# Shaping a nanobody against a diatom thiaminase-2/PQQC protein

The target is a thiaminase-2/PQQC domain-containing protein from diatoms (Bacillariophyta), or possibly one domain of it.

Target sequence: MHTGFFREWGIDAAGVQQMPDTLLYTSYLKRVVATRPHAEGLVALLPCYWVYFHVGKCMLRLREELGNSVKRMPAFDAWIDMYAGEVFEQRVNEYIQLVDAACSTASSDTFNEMSNHFITACKLEYMFWDQALALKTWPHFDVI

Starting nanobody: EVQLVESGGGLVQAGGSLRLSCVASGITGIRFFMAWYRQPPGNERDWVATIFFSTTRYADSVKGRFTVSRDNAKNTLYLQMNSLEPEDTATYYCWDQFGDIWGQGTLVTVSS

This is the structural model for those sequences.
């Protein structure tokens, strides 16, 4: 899916520099998944799944309101259909149920770690979107 | 901008009940993680209760007497407080997953 969008948009992925907040977010998620118990990894990954579903539903509503009055590249319609679709919705709901089940059986220590990871992931998700909207880049240092 | 407004506090006799509400404004998206805290006079803020997804957890001092619940359609978190004790006297604050935002709180005074 992502590679197909790059080709349709004429984007050379090899030339795209990874921005600071993207590196931070993906590095955090990889660390939690690779080094922490399964339940902590489950909850840390939830915010990104849920955001795509939420944005997909918002875009679907917007597309329905605008109808044919706005030209869109076919890739945008495919993206909306995928993330607002019933199949993706079902998978997100199943994922939420997995997280919920893990929470209900967790020890106090595991529950606290899960809740801390959830908040950290939410903050990193916000920073990721904020970086993209503002086109933020690496801070300038004398040593650059 | 997210704002939290607590209400429902007041003066109550020991053994009585109160129901606190916390209404959020400016919220976008579903809130999975919310909590109640309290600050007794002259003391630090203490955790009271958490709702995380459908799981609820309580501080030992309030277990069995307090119940946390939420209504996502109204963006409202509730704390039902029963069998109140003088030690429950505090300003009560709500908190949610957007972090570092606290309301002004609602004062609960339990007289003996």
């Amino acid at each position: 899916m992502h590679t197909g969008f790059f080709r349709e948009w004429g984007i050379d992925a090899a030339g795209v520099q990874q921005m600071p907040d993207t590196l931070l977010y993906t590095s955090y998620l990889k660390r939690v998944v690779a080094t922490r118990p399964h339940a902590e990894g489950l909850v840390a990954l939830l915010p990104c799944y849920w955001v795509y579903f939420h944005v997909g539903k918002c875009m679907l509503r917007l597309r329905e309101e605008l109808g044919n009055s706005v030209k869109r590249m076919p890739a945008f319609d495919a993206w909306i259909d995928m993330y607002a679709g019933e199949v993706f919705e079902q998978r997100v709901n199943e994922y939420i149920q997995l997280v919920d089940a893990a929470c209900s059986t967790a020890s106090s220590d595991t529950f606290n770690e899960m809740s801390n990871h959830f908040i950290t992931a939410c903050k990193l998700e916000y920073m990721f979107w904020d970086q993209a909207l503002a086109l933020k880049t690496w801070p300038h240092f004398d040593v650059i | 901008e997210v704002q939290l407004v607590e209400s429902g506090g007041g003066l109550v006799q020991a053994g009585g009940s109160l129901r606190l509400s916390c209404v959020a404004s400016g919220i976008t998206g579903i809130r999975f993680f919310m909590a109640w805290y309290r600050q007794p006079p002259g003391n630090e803020r203490d955790w009271v209760a958490t709702i995380f997804f459908s799981t609820t957890r309580y501080a030992d001092s309030v277990k069995g007497r307090f119940t946390v619940s939420r209504d996502n359609a109204k963006n409202t978190l509730y704390l039902q407080m029963n069998s109140l004790e003088p030690e429950d006297t505090a300003t009560y604050y709500c908190w949610d997953q957007f972090g570092d935002i606290w309301g002004q709180g609602t004062l609960v005074t339990v007289s003996s």

The site is mostly helical, with a hydrophobic surface including target Trp50, Ile96, Phe111, Phe118 and Ile119, and an acidic residue, Asp100. Numbering runs sequentially along each chain, without an antibody scheme. Nothing here is measured: structures and binding effects are all computed.

## 1. p.Gln97Arg

Binder Gln97, in CDR3, rests against target Phe118. Following p.Gln97Arg, how does the mutant compare with the starting design?

It is predicted to bind comparably, so the start remains the running best. Arg97 meets target Ile119 but lies near the like-charged Lys123, and binder Ile30 leaves target Trp50. These effects may cancel.

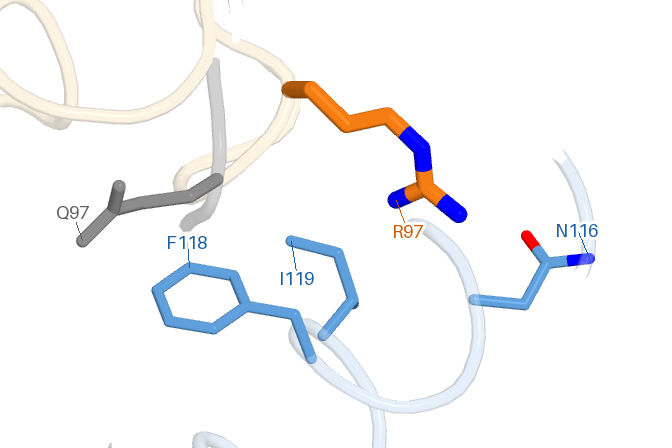
p.Gln97Arg, with the old side chain gray, the new one orange, and target Asn116, Phe118 and Ile119 blue. Here and below, any dashes link polar atoms that lie close in one sampled model; the discussion ignores those that don't recur across predictions.

## 2. p.Gly29Pro

Binder Gly29, in CDR1, grazes target Trp50 and His54. Does p.Gly29Pro leave the target more firmly bound?

No, about as firmly in the model. Pro29 leans on Trp50, apparently adding little.

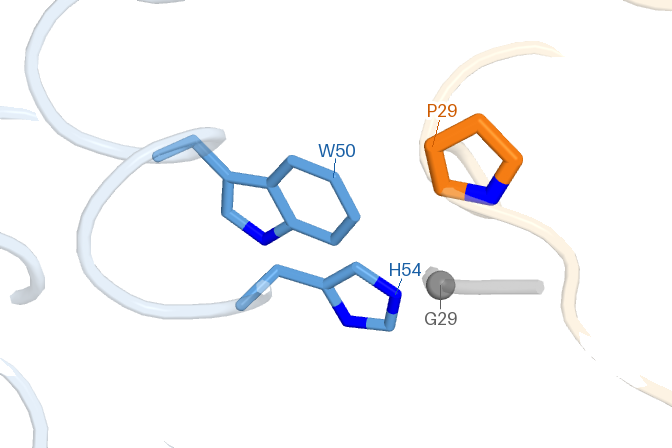
p.Gly29Pro beside target Trp50 and His54.

## 3. p.Ser54Trp

Binder Ser54, in CDR2, hydrogen-bonds to target Asp100 through both backbone and side chain. Does p.Ser54Trp affect binding at all?

Yes, it weakens predicted binding. Trp54 keeps the backbone bond and touches target Ile96 and Asp100, while binder Thr55 reaches target Ser104. Despite the added contacts, a bulky ring may be a poor neighbor for a carboxylate.

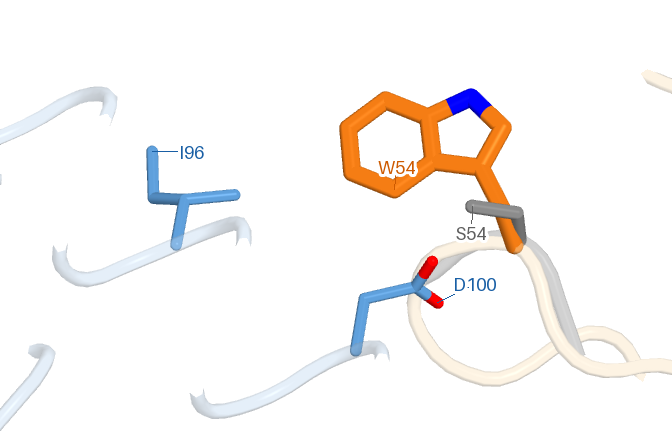
p.Ser54Trp beside target Ile96 and Asp100.

## 4. p.Gly29Leu/p.Arg57Glu

Binder Gly29 skims target Trp50 and His54. Binder Arg57, in CDR2, hydrogen-bonds to the backbone of target Cys103 and Ala106 and lies against Phe111. Any penalty from p.Gly29Leu/p.Arg57Glu?

Yes, a large predicted penalty, with no reliable placement of the binder. Glutamate cannot donate hydrogen bonds to backbone carbonyls, a plausible cause, though this pair alone cannot assign blame.

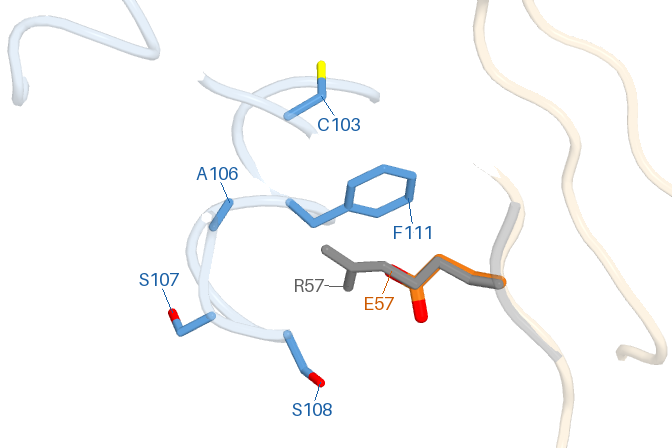
p.Arg57Glu, overlaid on the earlier pose, with target Cys103, Ala106 and Phe111.

## 5. p.Ile30Leu/p.Ser54Asp

Binder Ile30, in CDR1, touches target Trp50, and binder Ser54 bonds to target Asp100. How does p.Ile30Leu/p.Ser54Asp compare with the running best?

It is predicted to bind worse, and its pose is uncertain. Asp54 may repel Asp100, although the leucine could also contribute.

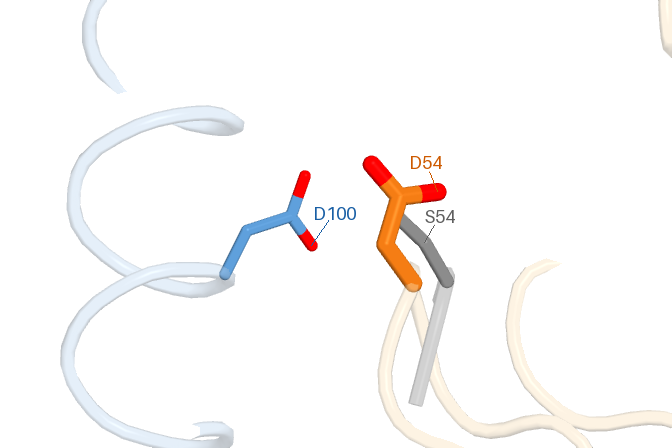
p.Ser54Asp beside target Asp100.

## 6. p.Phe52Glu/p.Arg57Gly

Binder Phe52, in CDR2, nestles among target Val43, Cys103, Phe111, Met114, Ser115 and Phe118, while binder Arg57 holds the target backbone. Does p.Phe52Glu/p.Arg57Gly give a firmer grip?

No, the computed grip is far weaker, with no dependable pose. Putting a charge in a hydrophobic pocket and removing arginine's hydrogen bonds could both hurt.

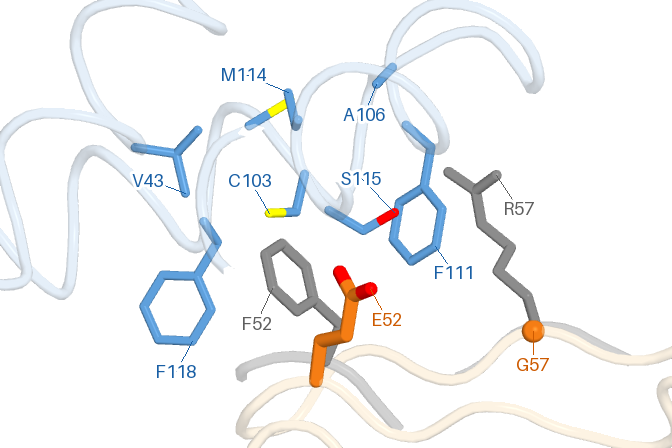
p.Phe52Glu/p.Arg57Gly, overlaid on the earlier pose, with target Val43, Cys103, Ala106, Phe111 and Phe118.

## 7. p.Ser54Gly

Binder Ser54 offers its hydroxyl to target Asp100. Does p.Ser54Gly do anything to binding?

Not really; the prediction is neutral. Gly54 keeps the backbone bond, suggesting that the hydroxyl is dispensable and that tryptophan's problem is bulk.

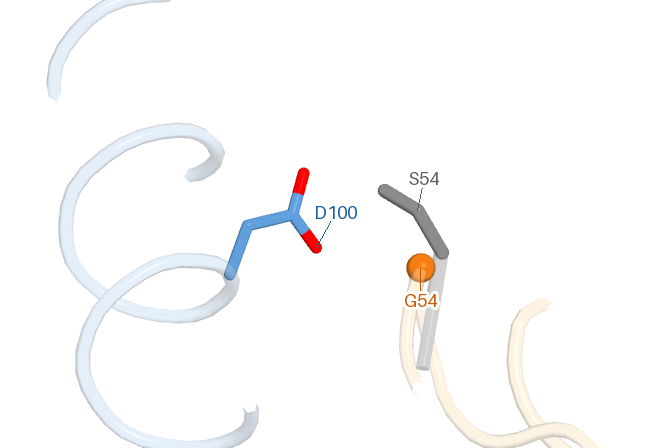
p.Ser54Gly beside target Asp100.

## 8. p.Trp95Tyr

Binder Trp95, in CDR3, sits against target Ile119. Any binding penalty from p.Trp95Tyr?

None is predicted, and no bonus either. Tyr95 makes no consistent contact, so the original one probably matters little.

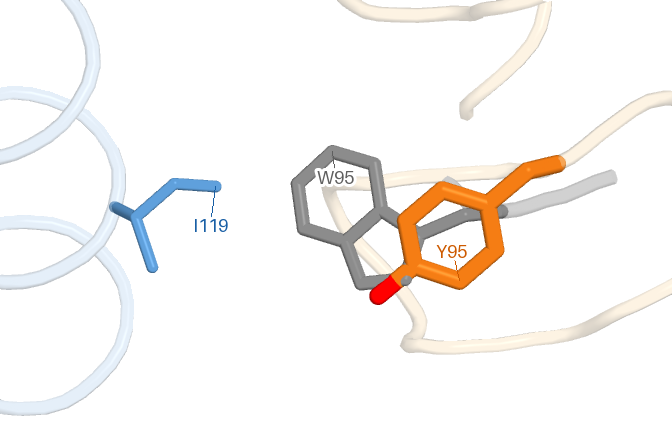
p.Trp95Tyr beside target Ile119.

## 9. p.Arg57Phe

Binder Arg57 both bonds to the target backbone and touches target Phe111. How does binding compare after p.Arg57Phe?

It is far worse in the model, which cannot place the binder with confidence. An aromatic ring apparently cannot replace arginine's hydrogen-bond donors.

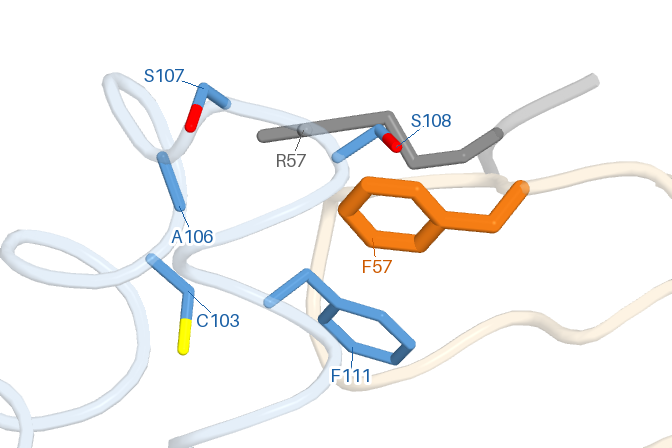
p.Arg57Phe beside target Cys103, Ala106 and Phe111.

## 10. p.Ile30Pro/p.Phe52Asp

Binder Ile30 meets target Trp50, and binder Phe52 fills the pocket by target Phe111 and Phe118. Is the target held more firmly after p.Ile30Pro/p.Phe52Asp?

No, far less firmly by prediction, and no trustworthy pose emerges. A short, charged aspartate probably suits that pocket badly, though proline's share is not separated here.

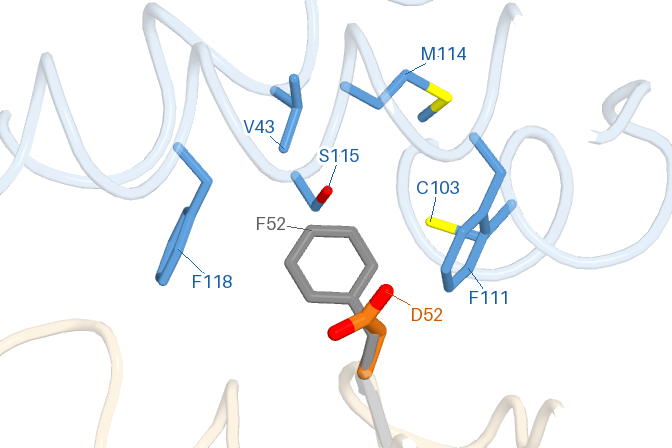
p.Phe52Asp, overlaid on the earlier pose, with target Val43, Cys103, Phe111 and Phe118.

## 11. p.Ile30Gln/p.Arg57Trp

Binder Ile30 contacts target Trp50, and binder Arg57 bonds to target Cys103 and Ala106. Does p.Ile30Gln/p.Arg57Trp change binding?

Yes, it weakens modelled binding and leaves the pose unresolved. Tryptophan probably cannot reproduce arginine's bonds, but the glutamine may matter too.

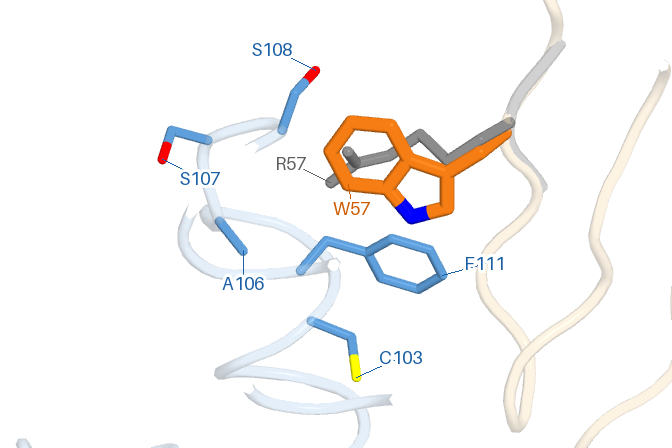
p.Arg57Trp beside target Cys103, Ala106 and Phe111.

## 12. p.Gly29Leu

Binder Gly29 only brushes target Trp50 and His54. Any penalty from p.Gly29Leu alone?

Neither penalty nor bonus is computed. Leu29 reaches target Phe118 and Cys122, and binder Phe98 meets target Lys123, but binder Ile30 and Thr50 lose target Trp50 and Phe111, respectively. This even trade points to p.Arg57Glu as the main problem in mutant 4.

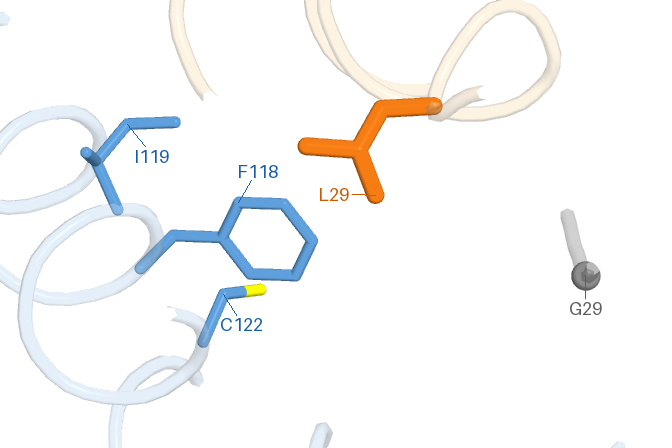
p.Gly29Leu, with the old binder overlaid on the new pose, beside target Phe118, Ile119 and Cys122.

## 13. p.Ile30Pro

Binder Ile30 rests on target Trp50. How does p.Ile30Pro alone compare with the running best?

It is expected to bind comparably. Pro30 keeps that contact, and its tolerance implicates p.Phe52Asp in mutant 10.

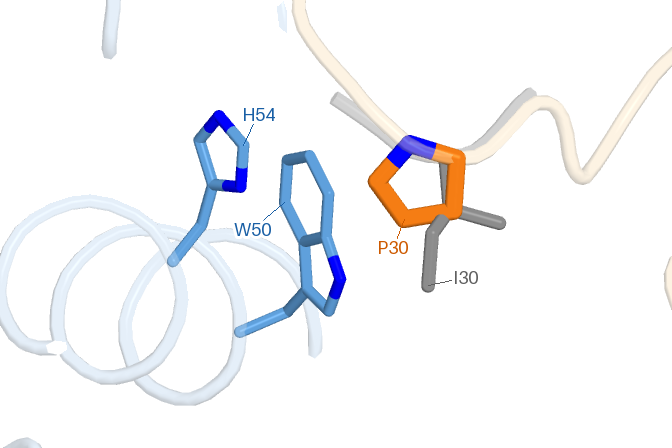
p.Ile30Pro beside target Trp50 and His54.

## 14. p.Ile30Gly/p.Phe98Leu

Binder Ile30 touches target Trp50, while binder Phe98, in CDR3, has no stable target contact. Does p.Ile30Gly/p.Phe98Leu hold the target more firmly?

Yes, by prediction, and it becomes the running best. Leu98 settles against target Ile119 and Cys122, while Gly30 hardly reaches Trp50. Binder Phe53 gains target Trp50, and binder Phe32 loses target Phe118. Leucine may fit this nonpolar patch better than a rigid ring, but neither substitution is tested alone.

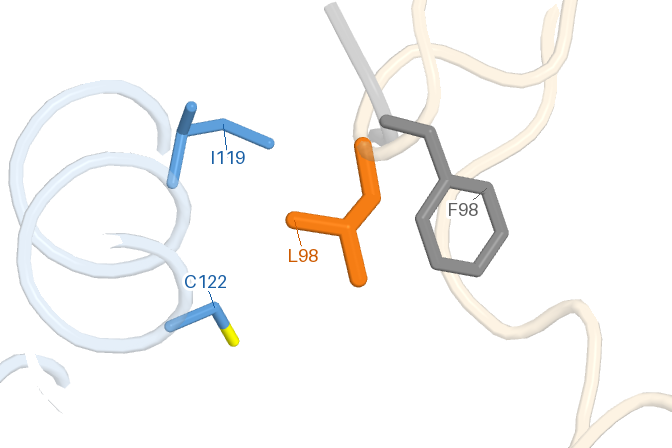
p.Phe98Leu beside target Ile119 and Cys122.

## 15. p.Arg57Leu

Binder Arg57 still engages target Cys103, Ala106 and Phe111. Does p.Arg57Leu make any difference?

Yes, predicted binding weakens. Leu57 keeps Phe111 but loses the hydrogen bonds, and binder Phe52 slips from target Val43. Hydrophobic contact alone seems insufficient here.

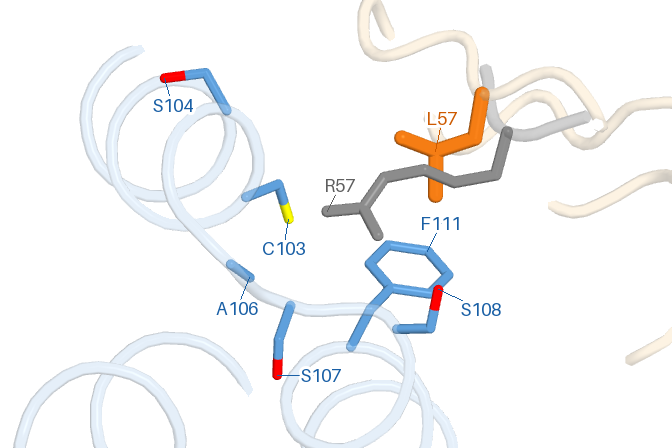
p.Arg57Leu beside target Cys103, Ala106 and Phe111.

## 16. p.Phe32Gly

Binder Phe32, in CDR1, now lies against target Trp50 and His54. Any penalty from p.Phe32Gly?

None; it is a predicted bonus and is carried forward. Gly32 just grazes target Phe118. Binder Arg31, Phe33 and Phe53 gain target Trp50, Phe111 and Asp100, respectively, while binder Phe33, Phe52 and Phe53 lose target Ile119, Phe111 and Trp50. These exchanges do not clearly explain the gain; removing the ring may let the loops resettle.

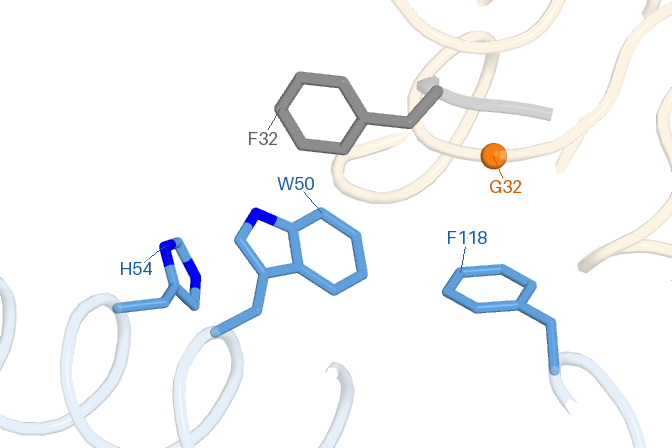
p.Phe32Gly beside target Trp50, His54 and Phe118.

## 17. p.Gly32Pro

Binder Gly32 scarcely reaches target Phe118. Following p.Gly32Pro, how does the mutant compare?

It is predicted to bind better and becomes the running best. Pro32 contacts target Trp50 and Phe118. Binder Phe33, Phe52 and Phe53 recover the contacts just lost, while binder Arg31 leaves target Trp50 and binder Phe33 leaves target Phe111 and Phe118. Proline may supply compact packing while stiffening the loop.

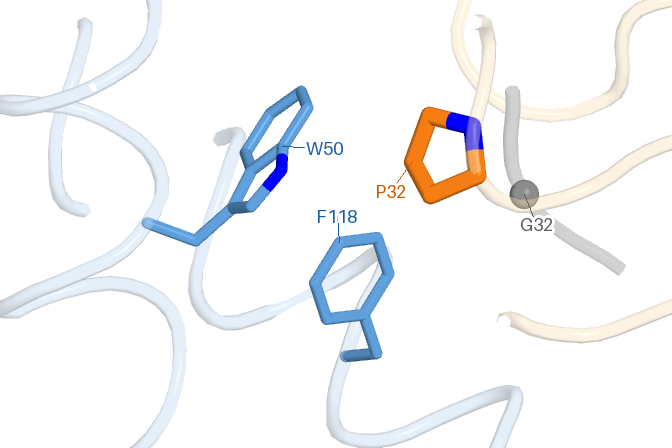
p.Gly32Pro beside target Trp50 and Phe118.

## 18. p.Arg57Met

Binder Arg57 retains its bonds to target Cys103 and Ala106 and its contact with Phe111. Does p.Arg57Met bind more firmly?

No, less firmly in the model. Met57 touches target Ser108 and Phe111, but lacks hydrogen-bond donors in its side chain, the likely shortcoming.

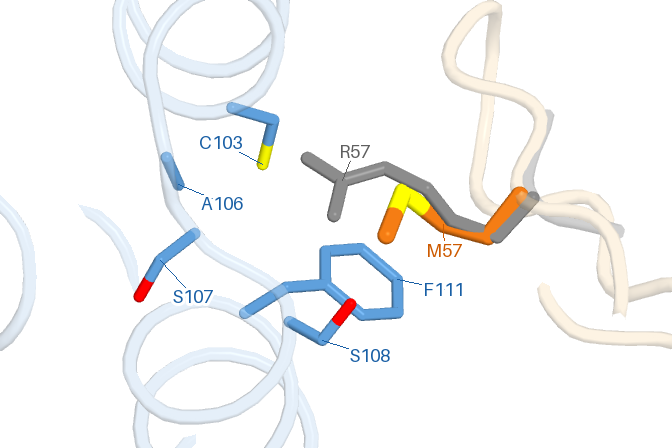
p.Arg57Met beside target Cys103, Ala106, Ser108 and Phe111.

## What does this target want from a binder?

The overall best is mutant 17, which carries p.Ile30Gly/p.Phe32Pro/p.Phe98Leu relative to the start. It is predicted to bind far better than the start, with moderate confidence in the interface.

Final sequence: EVQLVESGGGLVQAGGSLRLSCVASGITGGRPFMAWYRQPPGNERDWVATIFFSTTRYADSVKGRFTVSRDNAKNTLYLQMNSLEPEDTATYYCWDQLGDIWGQGTLVTVSS

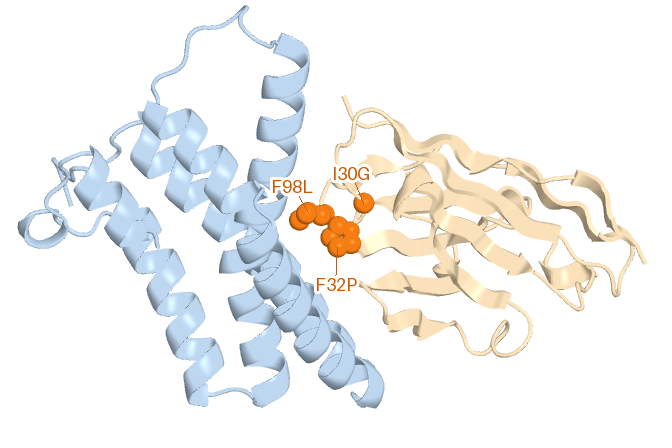
The final complex, with the target pale blue, the binder pale orange and the changed side chains as orange spheres.

The predictions favor preserving CDR2. Binder Phe52 and Phe53 cover hydrophobic surface around target Phe118, although Phe53 is never varied. Position 54 suits a small residue whose backbone bonds to target Asp100. Position 57 favors arginine, probably for its bonds to the backbone of target Cys103 and Ala106: every mutant replacing it fares worse.

In the other loops, they favor a compact proline at binder position 32, against target Trp50 and Phe118, and binder Gly30 together with Leu98, whose side chain ends up against target Trp50, Ile119 and Cys122. The single substitutions at binder positions 29, 95 and 97 make little difference.

They disfavor acidic residues at binder position 52, tryptophan and possibly aspartate at 54, and trading the hydrogen bonds of Arg57 for hydrophobic contact.